# Designing a nanobody against YfcL

The target is the YfcL protein from Gallaecimonas, possibly a single domain of it: MAYQQFLDNIQTQLDDLVVTGSDDDLFASGYLQGHVSLSAGQYELEETEPQVAELKVRVKASLNKAIEAGELNPQDQALVVGLWERVSQ

The starting nanobody, numbered sequentially along the chain: QVQLVESGGGLVQPRGSLRLSCAASGFTLPPIKMSWYRQAPGKEREMVSTILSRSGSTNYSDSVKGRFTISRDNAKNTVYLHMNSLKPEDTAVYYCNAFGLGLYPWGQGTQVTVSS

Computed backbone of the complex, before any changes:
């Protein structure tokens, strides 16, 4: 899957959850959208052709840094990590 | 139009206290996370504190733990940073940031100067 198609597919899935989901879905999708947007934006400013595999590494690193800093309680962590694993396939 | 406006900065003596405010407007949905960052001259912007809207969970950098407290007034869409036991090394421009839902806006910043 091309880089832009991968990113668009993730954004579409997350947007659907923001509109139709529970409070848990709104939180997890909004939180994850923030990390994906930040990682993709920083990556795309570099003078290299963006790759799906590298974006996944960057998003996971961004999430892990926030988790290691203690931003999320265990329930919210599970929601965000699980959602990332589902949408990043 | 989304806006974040910081206020409450100023000149303060060491061991003094200040309260910063960040008024948020123009959001159709509440931000997922609100944060305070700071940037001293010649240094990179660094995280100071965060608060999640859903759980109210807070987080602090090691340099401010036990001295600073972040809080939120949901009715006013305002986030506060209560700063106690201030040190000269806390001198910086303090910025408010909103995060989530594809948004990442910043405020213009408010200067905090702790005299030495």
């Amino acid at each position: 899957m091309a880089y832009q198609q991968f990113l668009d597919n993730i954004q579409t899935q997350l947007d659907d959850l923001v509109v139709t989901g529970s409070d848990d879905d709104l939180f997890a999708s909004g939180y994850l959208q923030g990390h994906v947007s930040l990682s993709a934006g920083q990556y795309e400013l570099e003078e290299t052709e963006p790759q799906v595999a590298e974006l996944k590494v960057r998003v996971k690193a961004s999430l892990n840094k926030a988790i290691e800093a203690g931003e999320l309680n265990p329930q919210d962590q599970a929601l965000v990590v699980g959602l990332w694993e589902r949408v990043s396939q | 139009q989304v806006q974040l406006v910081e206020s409450g900065g100023g000149l303060v003596q060491p061991r003094g206290s200040l309260r910063l405010s960040c008024a948020a407007s123009g959001f159709t949905l509440p931000p997922i996370k609100m944060s305070w960052y700071r940037q001293a001259p010649g240094k990179e912007r660094e995280m100071v504190s965060t608060i999640l809207s859903r759980s109210g969970s807070t987080n602090y950098s090691d340099s401010v733990k036990g001295r600073f407290t972040i809080s939120r007034d949901n009715a006013k869409n305002t986030v506060y940073l209560h700063m106690n036991s201030l040190k000269p090394e806390d001198t910086a421009v303090y910025y408010c940031n909103a995060f989530g839902l594809g948004l990442y806006p910043w405020g213009q910043g408010t200067q905090v100067t702790v005299s030495s």

Every structure and binding outcome here is a computational prediction, and none comes from an assay.

## CDR3 and CDR1 against the target's helices

What does Phe99Tyr + Gly102Ser, both in the binder's CDR3, do?

Result: The variant is a poorer predicted binder. Phe99 packs against target Gly34 and His35, while Gly102 grazes Gln33 and Ser37. Each replacement adds a hydroxyl that may be hard to accommodate, but no reliable pose emerges to check this. The starting design remains the incumbent, the best so far and the base for the next variant.

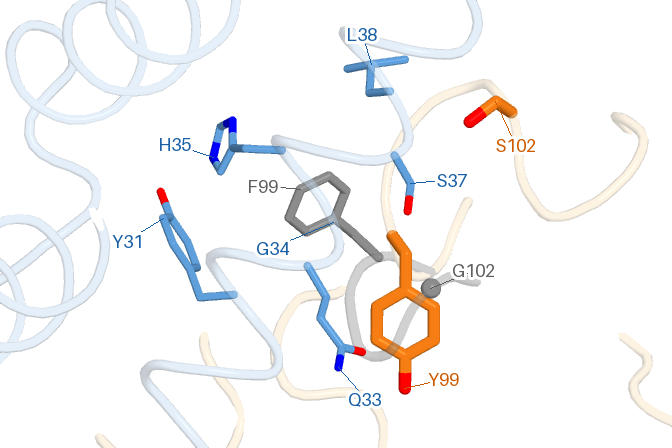
Phe99Tyr + Gly102Ser overlaid on the earlier pose near target Gly34, His35 and Ser37, with old side chains gray, new ones orange and target residues blue. The close-ups each come from a single predicted structure, whose polar contacts are dashed; the text counts only contacts that most of the models share.

How does Ile32Val in CDR1 + Leu101Phe in CDR3 fare?

Result: It is predicted to bind far more tightly and becomes the incumbent. The smaller Val32 keeps the contacts with target Phe27, Gly30 and Tyr31. Phe101 retains target Val18 and the backbone hydrogen bond to Gly30, and also reaches Leu26. Binder Leu29, Leu52 and Phe99 gain packing, though Arg54 loses a hydrogen bond to target Asp23. The ring plausibly fills a hydrophobic patch better, but the two replacements share the credit.

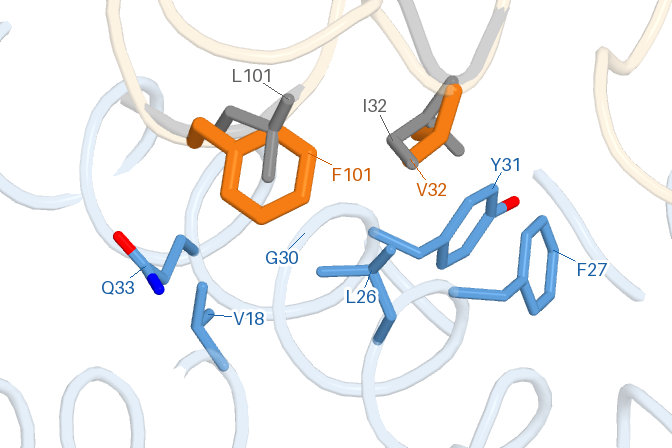
Ile32Val + Leu101Phe beside target Val18, Leu26, Phe27 and Gly30.

## CDR2 and the neighbouring loops

What comes of Leu52Ile + Ser53Leu in CDR2?

Result: This variant outperforms in silico and takes over as incumbent. Leu52 packs only on target Glu71, whereas Ile52 also meets Phe27 and Leu72. Its earlier branch point may suit the space between helix and loop. Position 53 has no steady target contact before or after, though an indirect effect is possible.

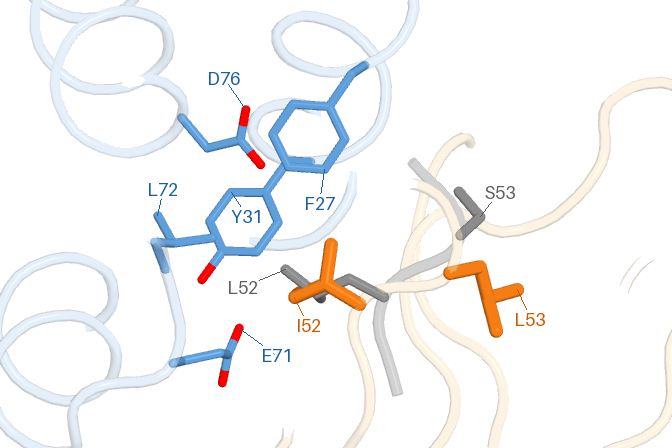
Leu52Ile + Ser53Leu near target Phe27, Glu71 and Leu72.

What about Val32Thr + Ile52Leu + Ser57Arg, across CDR1 and CDR2?

Result: It is predicted to bind much worse. Thr32 keeps valine's contacts, and Leu52 trades target Glu71 for Tyr31. Where Ser57 only brushes the target's loop, Arg57 hydrogen-bonds to the Gly70 backbone and packs on Glu71, Leu72 and Asn73. The contacts alone don't explain the drop, though threonine's hydroxyl may be costly against an aromatic surface.

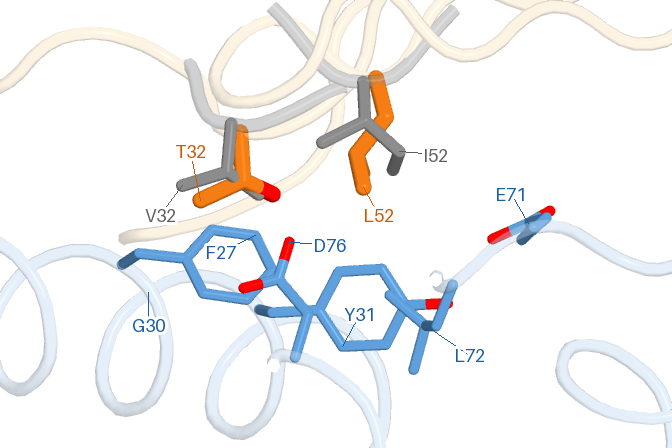
Val32Thr + Ile52Leu near target Phe27, Tyr31 and Leu72.

How does Leu29Trp in CDR1 + Ser55Arg in CDR2 compare?

Result: The variant underperforms badly in silico. Trp29 loses leucine's contact with target Val18. Unlike the marginal Ser55, Arg55 forms salt bridges with Asp24 and Asp76 and packs on Phe27. However, binder Arg54 gives up Asp24 and Phe27, and Ile52 loses Leu72. The two arginines may be competing for one site.

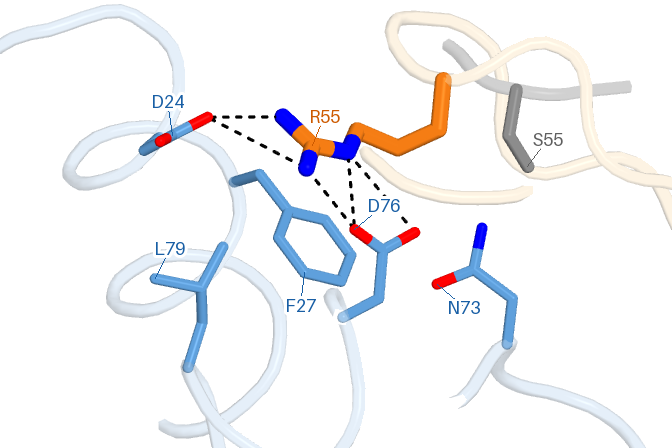
Ser55Arg near target Asp24, Phe27 and Asp76.

What follows from Lys33Arg + Asn59Val + Phe101His, one in each CDR?

Result: It is a far poorer predicted binder, with no dependable pose. In the incumbent, Lys33 forms a salt bridge with target Glu71, and Asn59 hydrogen-bonds to the Ala69 backbone. Arginine keeps the charge, but valine's side chain cannot make that bond, and histidine is more polar than the phenylalanine lying on Val18 and Leu26. Any of the three could contribute.

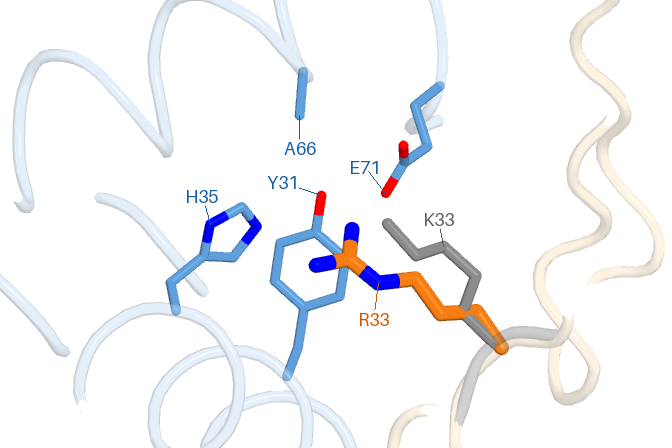
Lys33Arg overlaid on the earlier pose near target Tyr31 and Glu71.

And Thr50Arg + Ser55Pro in CDR2 + Phe101Tyr in CDR3?

Result: This one is predicted to bind much more weakly. Arg50 turns a glancing contact with target Glu71 into a salt bridge and hydrogen-bonds to the Ala69 backbone, while Pro55 stays peripheral. Tyr101 hydrogen-bonds to the Leu26 backbone but loses the Val18 and Leu26 packing and the backbone bond to Gly30. Ile52 also loses Leu72. The new polar bonds apparently fail to repay these losses.

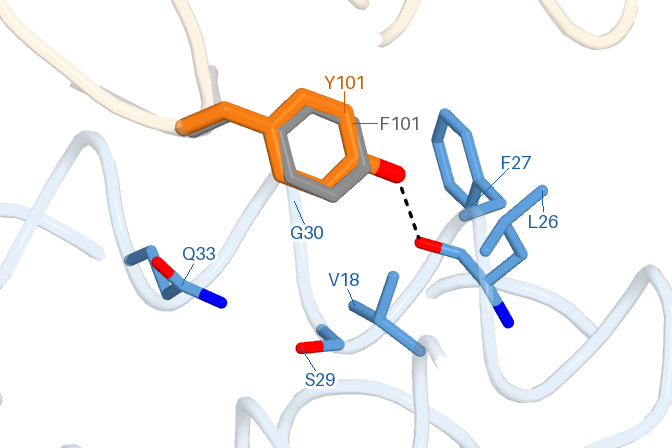
Phe101Tyr beside target Val18, Leu26 and Gly30.

## CDR3 and the flanking positions

What is the effect of Gly100Asn + Leu103Met in CDR3?

Result: The variant is predicted to bind worse. Gly100 skims target Gly30 and Gly34, and Leu103 rests on Ser37, but neither replacement holds a steady contact. Binder Tyr104 gains target Leu38, while Leu29 loses Val18 and Phe99 loses Tyr31. Glycine's small size may help the loop settle against the helix.

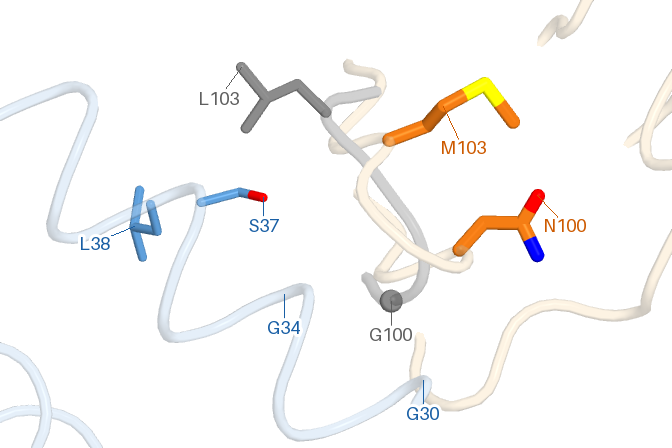
Gly100Asn + Leu103Met near target Gly30, Gly34 and Ser37.

How about Leu29Met in CDR1 + Thr50Asn in CDR2?

Result: Predicted binding is essentially unchanged, so the incumbent stays. Met29 adds target Leu26 to the existing Val18 contact, and Asn50 hydrogen-bonds to Glu71, which threonine only grazes. These extra contacts may be worth little, or be offset by unseen costs.

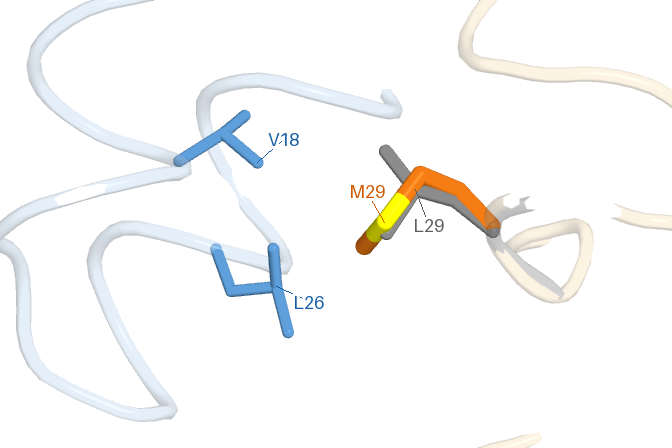
Leu29Met beside target Val18 and Leu26.

Where does Phe99Thr + Gly100Asn + Phe101Leu take CDR3?

Result: It is a much poorer predicted binder. Thr99 touches only target Gly30, abandoning Tyr31, Gly34 and His35, and Asn100 again has no steady partner. Leu101 keeps Val18 and Leu26 but loses its packing and backbone bond with Gly30. Binder Asn59 also shifts from Ala69 to Glu71. Removing both rings probably leaves the helix poorly covered.

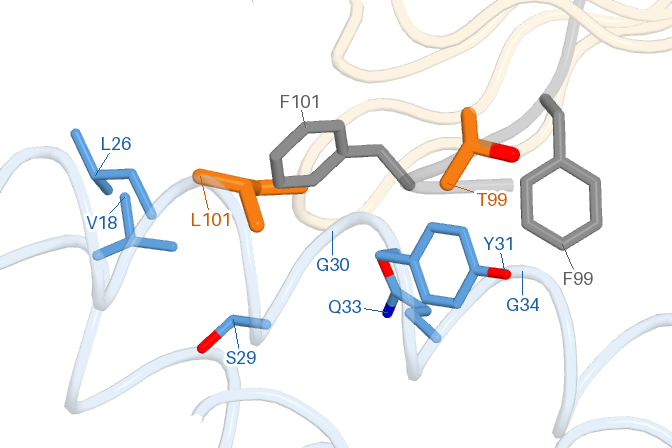
Phe99Thr + Phe101Leu near target Val18, Gly30, Tyr31 and Gly34.

What does Phe99Tyr + Leu103Arg do in the same loop?

Result: It underperforms by a wide margin in silico and yields no trustworthy pose. Arginine brings a charge where leucine meets target Ser37. Tyr99 has now failed to dock convincingly with two different partners, hinting that a hydroxyl is unwelcome near target Gly34 and His35.

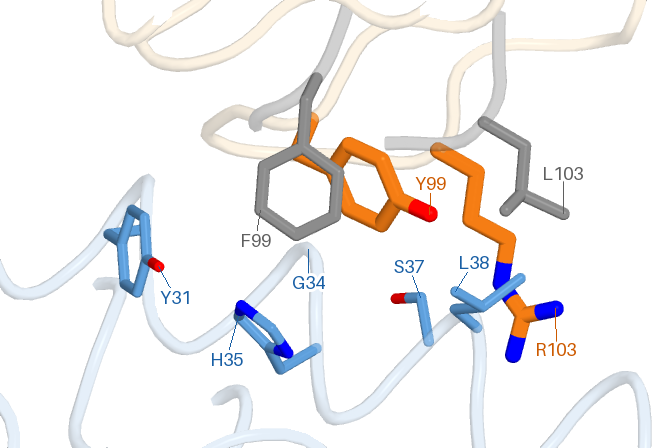
Phe99Tyr + Leu103Arg near target Gly34, His35 and Ser37.

What happens with Phe99Arg + Phe101Glu, also in CDR3?

Result: The variant is predicted to bind far worse, and its placement is uncertain. Both rings lie on largely uncharged surface around target Gly30 and Gly34. Charged side chains there would probably shed water without finding compensating partners.

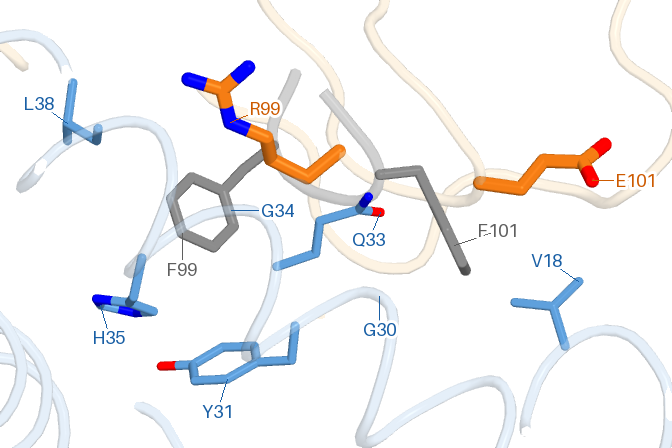
Phe99Arg + Phe101Glu near target Val18, Gly30 and Gly34.

## The aspartate pair, the target loop and the helix face

How does Arg54Asn + Ser55Tyr + Ser57Ile in CDR2 perform?

Result: It is predicted to bind far more weakly, without a credible pose. Arg54 forms salt bridges with target Asp24 and Asp76 and packs on Phe27, whereas both serines make only passing contact. Losing the charge is a likely cause, although the two bulkier neighbours may matter too.

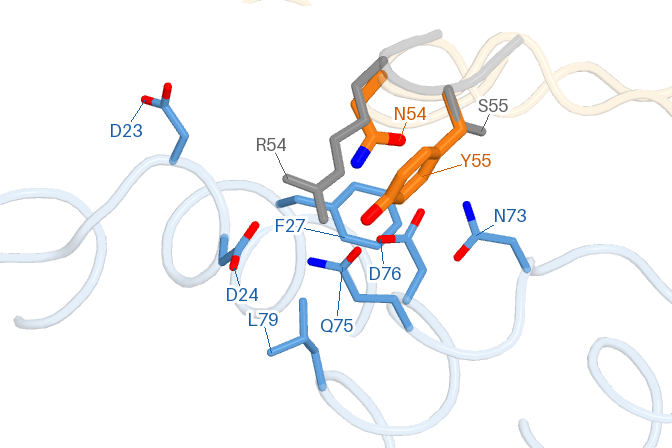
Arg54Asn + Ser55Tyr overlaid on the earlier pose near target Asp24, Phe27 and Asp76.

What of Leu29Phe in CDR1 + Gly100Pro in CDR3?

Result: This is a far poorer predicted binder. Phe29 adds target Leu26 to Val18, and Pro100 skims the helix as glycine does. But binder Phe101 loses both Val18 and Leu26, and Ile52 loses Leu72. The new ring may displace Phe101, or proline may distort its loop.

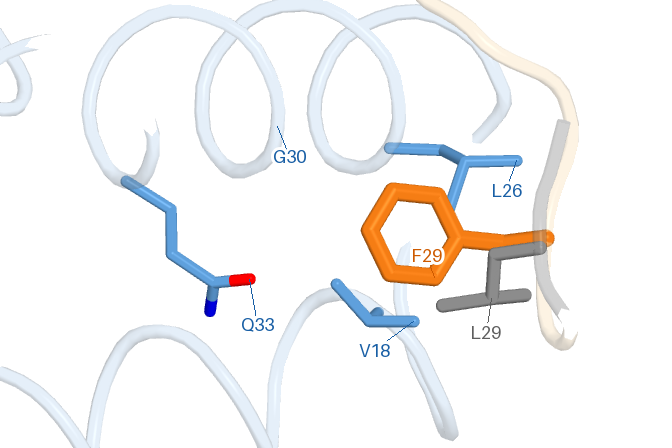
Leu29Phe beside target Val18 and Leu26.

What does Leu29Asp + Val32Leu in CDR1 + Arg54Trp in CDR2 bring?

Result: The variant underperforms heavily in silico and has no reliable pose. Asp29 puts a charge where leucine meets target Val18, and Leu32 may crowd Phe27 and Tyr31. Trp54 cannot form the salt bridges to Asp24 and Asp76. Their separate costs are unknown.

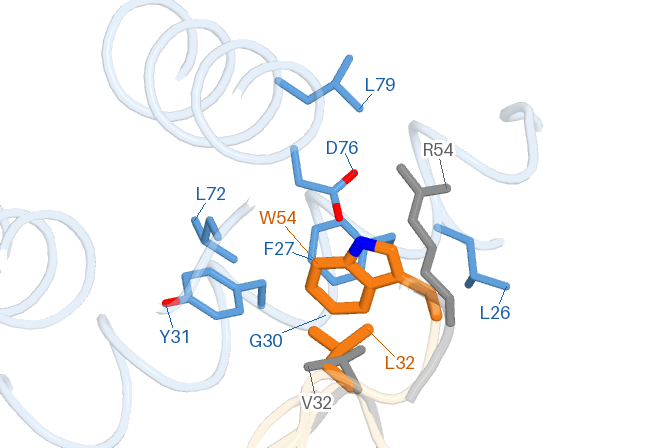
Val32Leu + Arg54Trp overlaid on the earlier pose near target Phe27, Tyr31 and Asp76.

And Ser55Gly in CDR2 + Phe99Arg + Phe101Val in CDR3?

Result: It is predicted to bind much worse and cannot be placed with confidence. Ser55 has little contact to lose. The likelier problems are a charge at 99, by target Gly34 and His35, and a side chain at 101 too short to span Val18, Leu26 and Gly30.

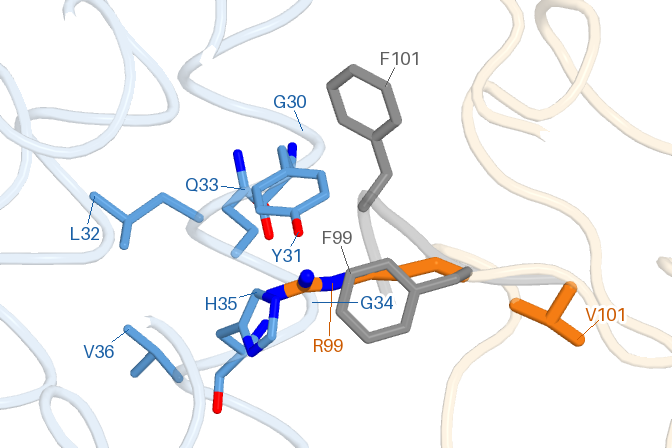
Phe99Arg + Phe101Val overlaid on the earlier pose near target Gly30, Gly34 and His35.

How does Leu29Gln + Ser57His + Leu103Ser, one in each CDR, fare?

Result: It is a better predicted binder and becomes the incumbent. Gln29 only brushes target Val18 and Leu26, and Ser103 lets go of Ser37. His57 goes beyond serine's light touch, hydrogen-bonding to the Gly70 backbone and packing on Leu72 and Asn73. Binder Asn59 gains Gly70 and Tyr104 gains Leu38, while Ile52 loses Glu71. His57 may help, but Arg57 makes similar contacts in a variant predicted to be much weaker, so those contacts guarantee nothing.

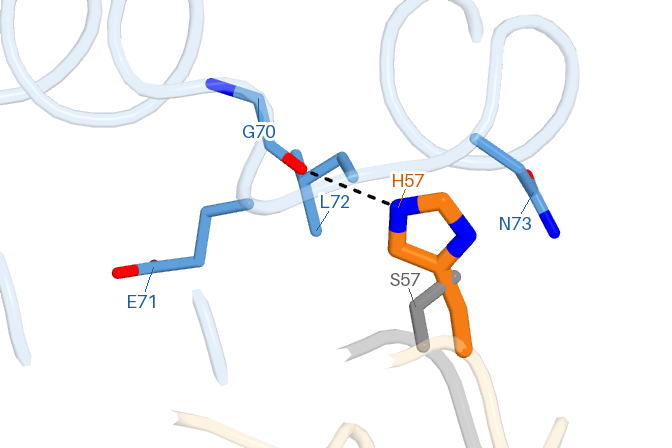
Ser57His beside target Gly70, Leu72 and Asn73.

## What YfcL wants from a binder

The best design carries Leu29Gln + Ile32Val + Leu52Ile + Ser53Leu + Ser57His + Leu101Phe + Leu103Ser. It has a confidently modelled interface and is predicted to bind far more tightly than the start.

Its sequence: QVQLVESGGGLVQPRGSLRLSCAASGFTQPPVKMSWYRQAPGKEREMVSTIILRSGHTNYSDSVKGRFTISRDNAKNTVYLHMNSLKPEDTAVYYCNAFGFGSYPWGQGTQVTVSS

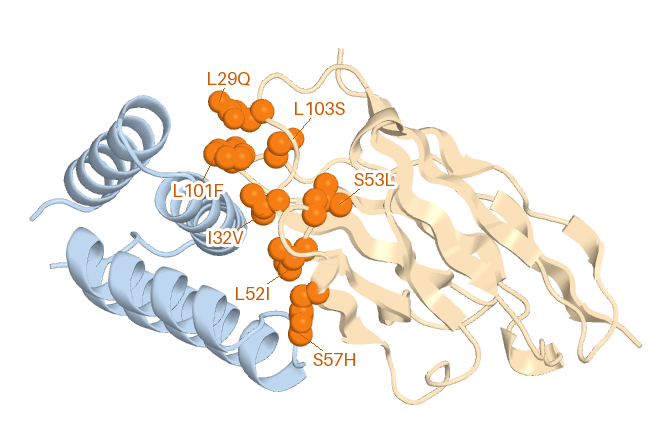
The final complex, with the target pale blue, the binder pale orange and side chains that differ from the start as orange spheres.

Because every variant combines replacements, preferences at single positions are inferences. The predictions favor a hydrophobic core on the target's helix: binder Phe99 on Tyr31, Gly34 and His35, Phe101 on Val18, Leu26 and Gly30, and a compact Val32 on Phe27 and Tyr31. Glycine fits between the two rings, and Tyr104 covers target Ser37 and Leu38.

Around that core, they favor binder Ile52 against Phe27 and Leu72, with positive charges from Arg54 at Asp24 and Asp76 and from Lys33 at Glu71. His57 and Asn59 supply hydrogen bonds to the target's backbone at Gly70 and Ala69. Binder positions 29 and 103 tolerate neutral polar residues.

The predictions argue against polar or charged groups at 99 and 101, against replacing Gly100 or Arg54, and against additions, such as an aromatic at 29 or an arginine at 55, that appear to gain contacts at an established neighbour's expense.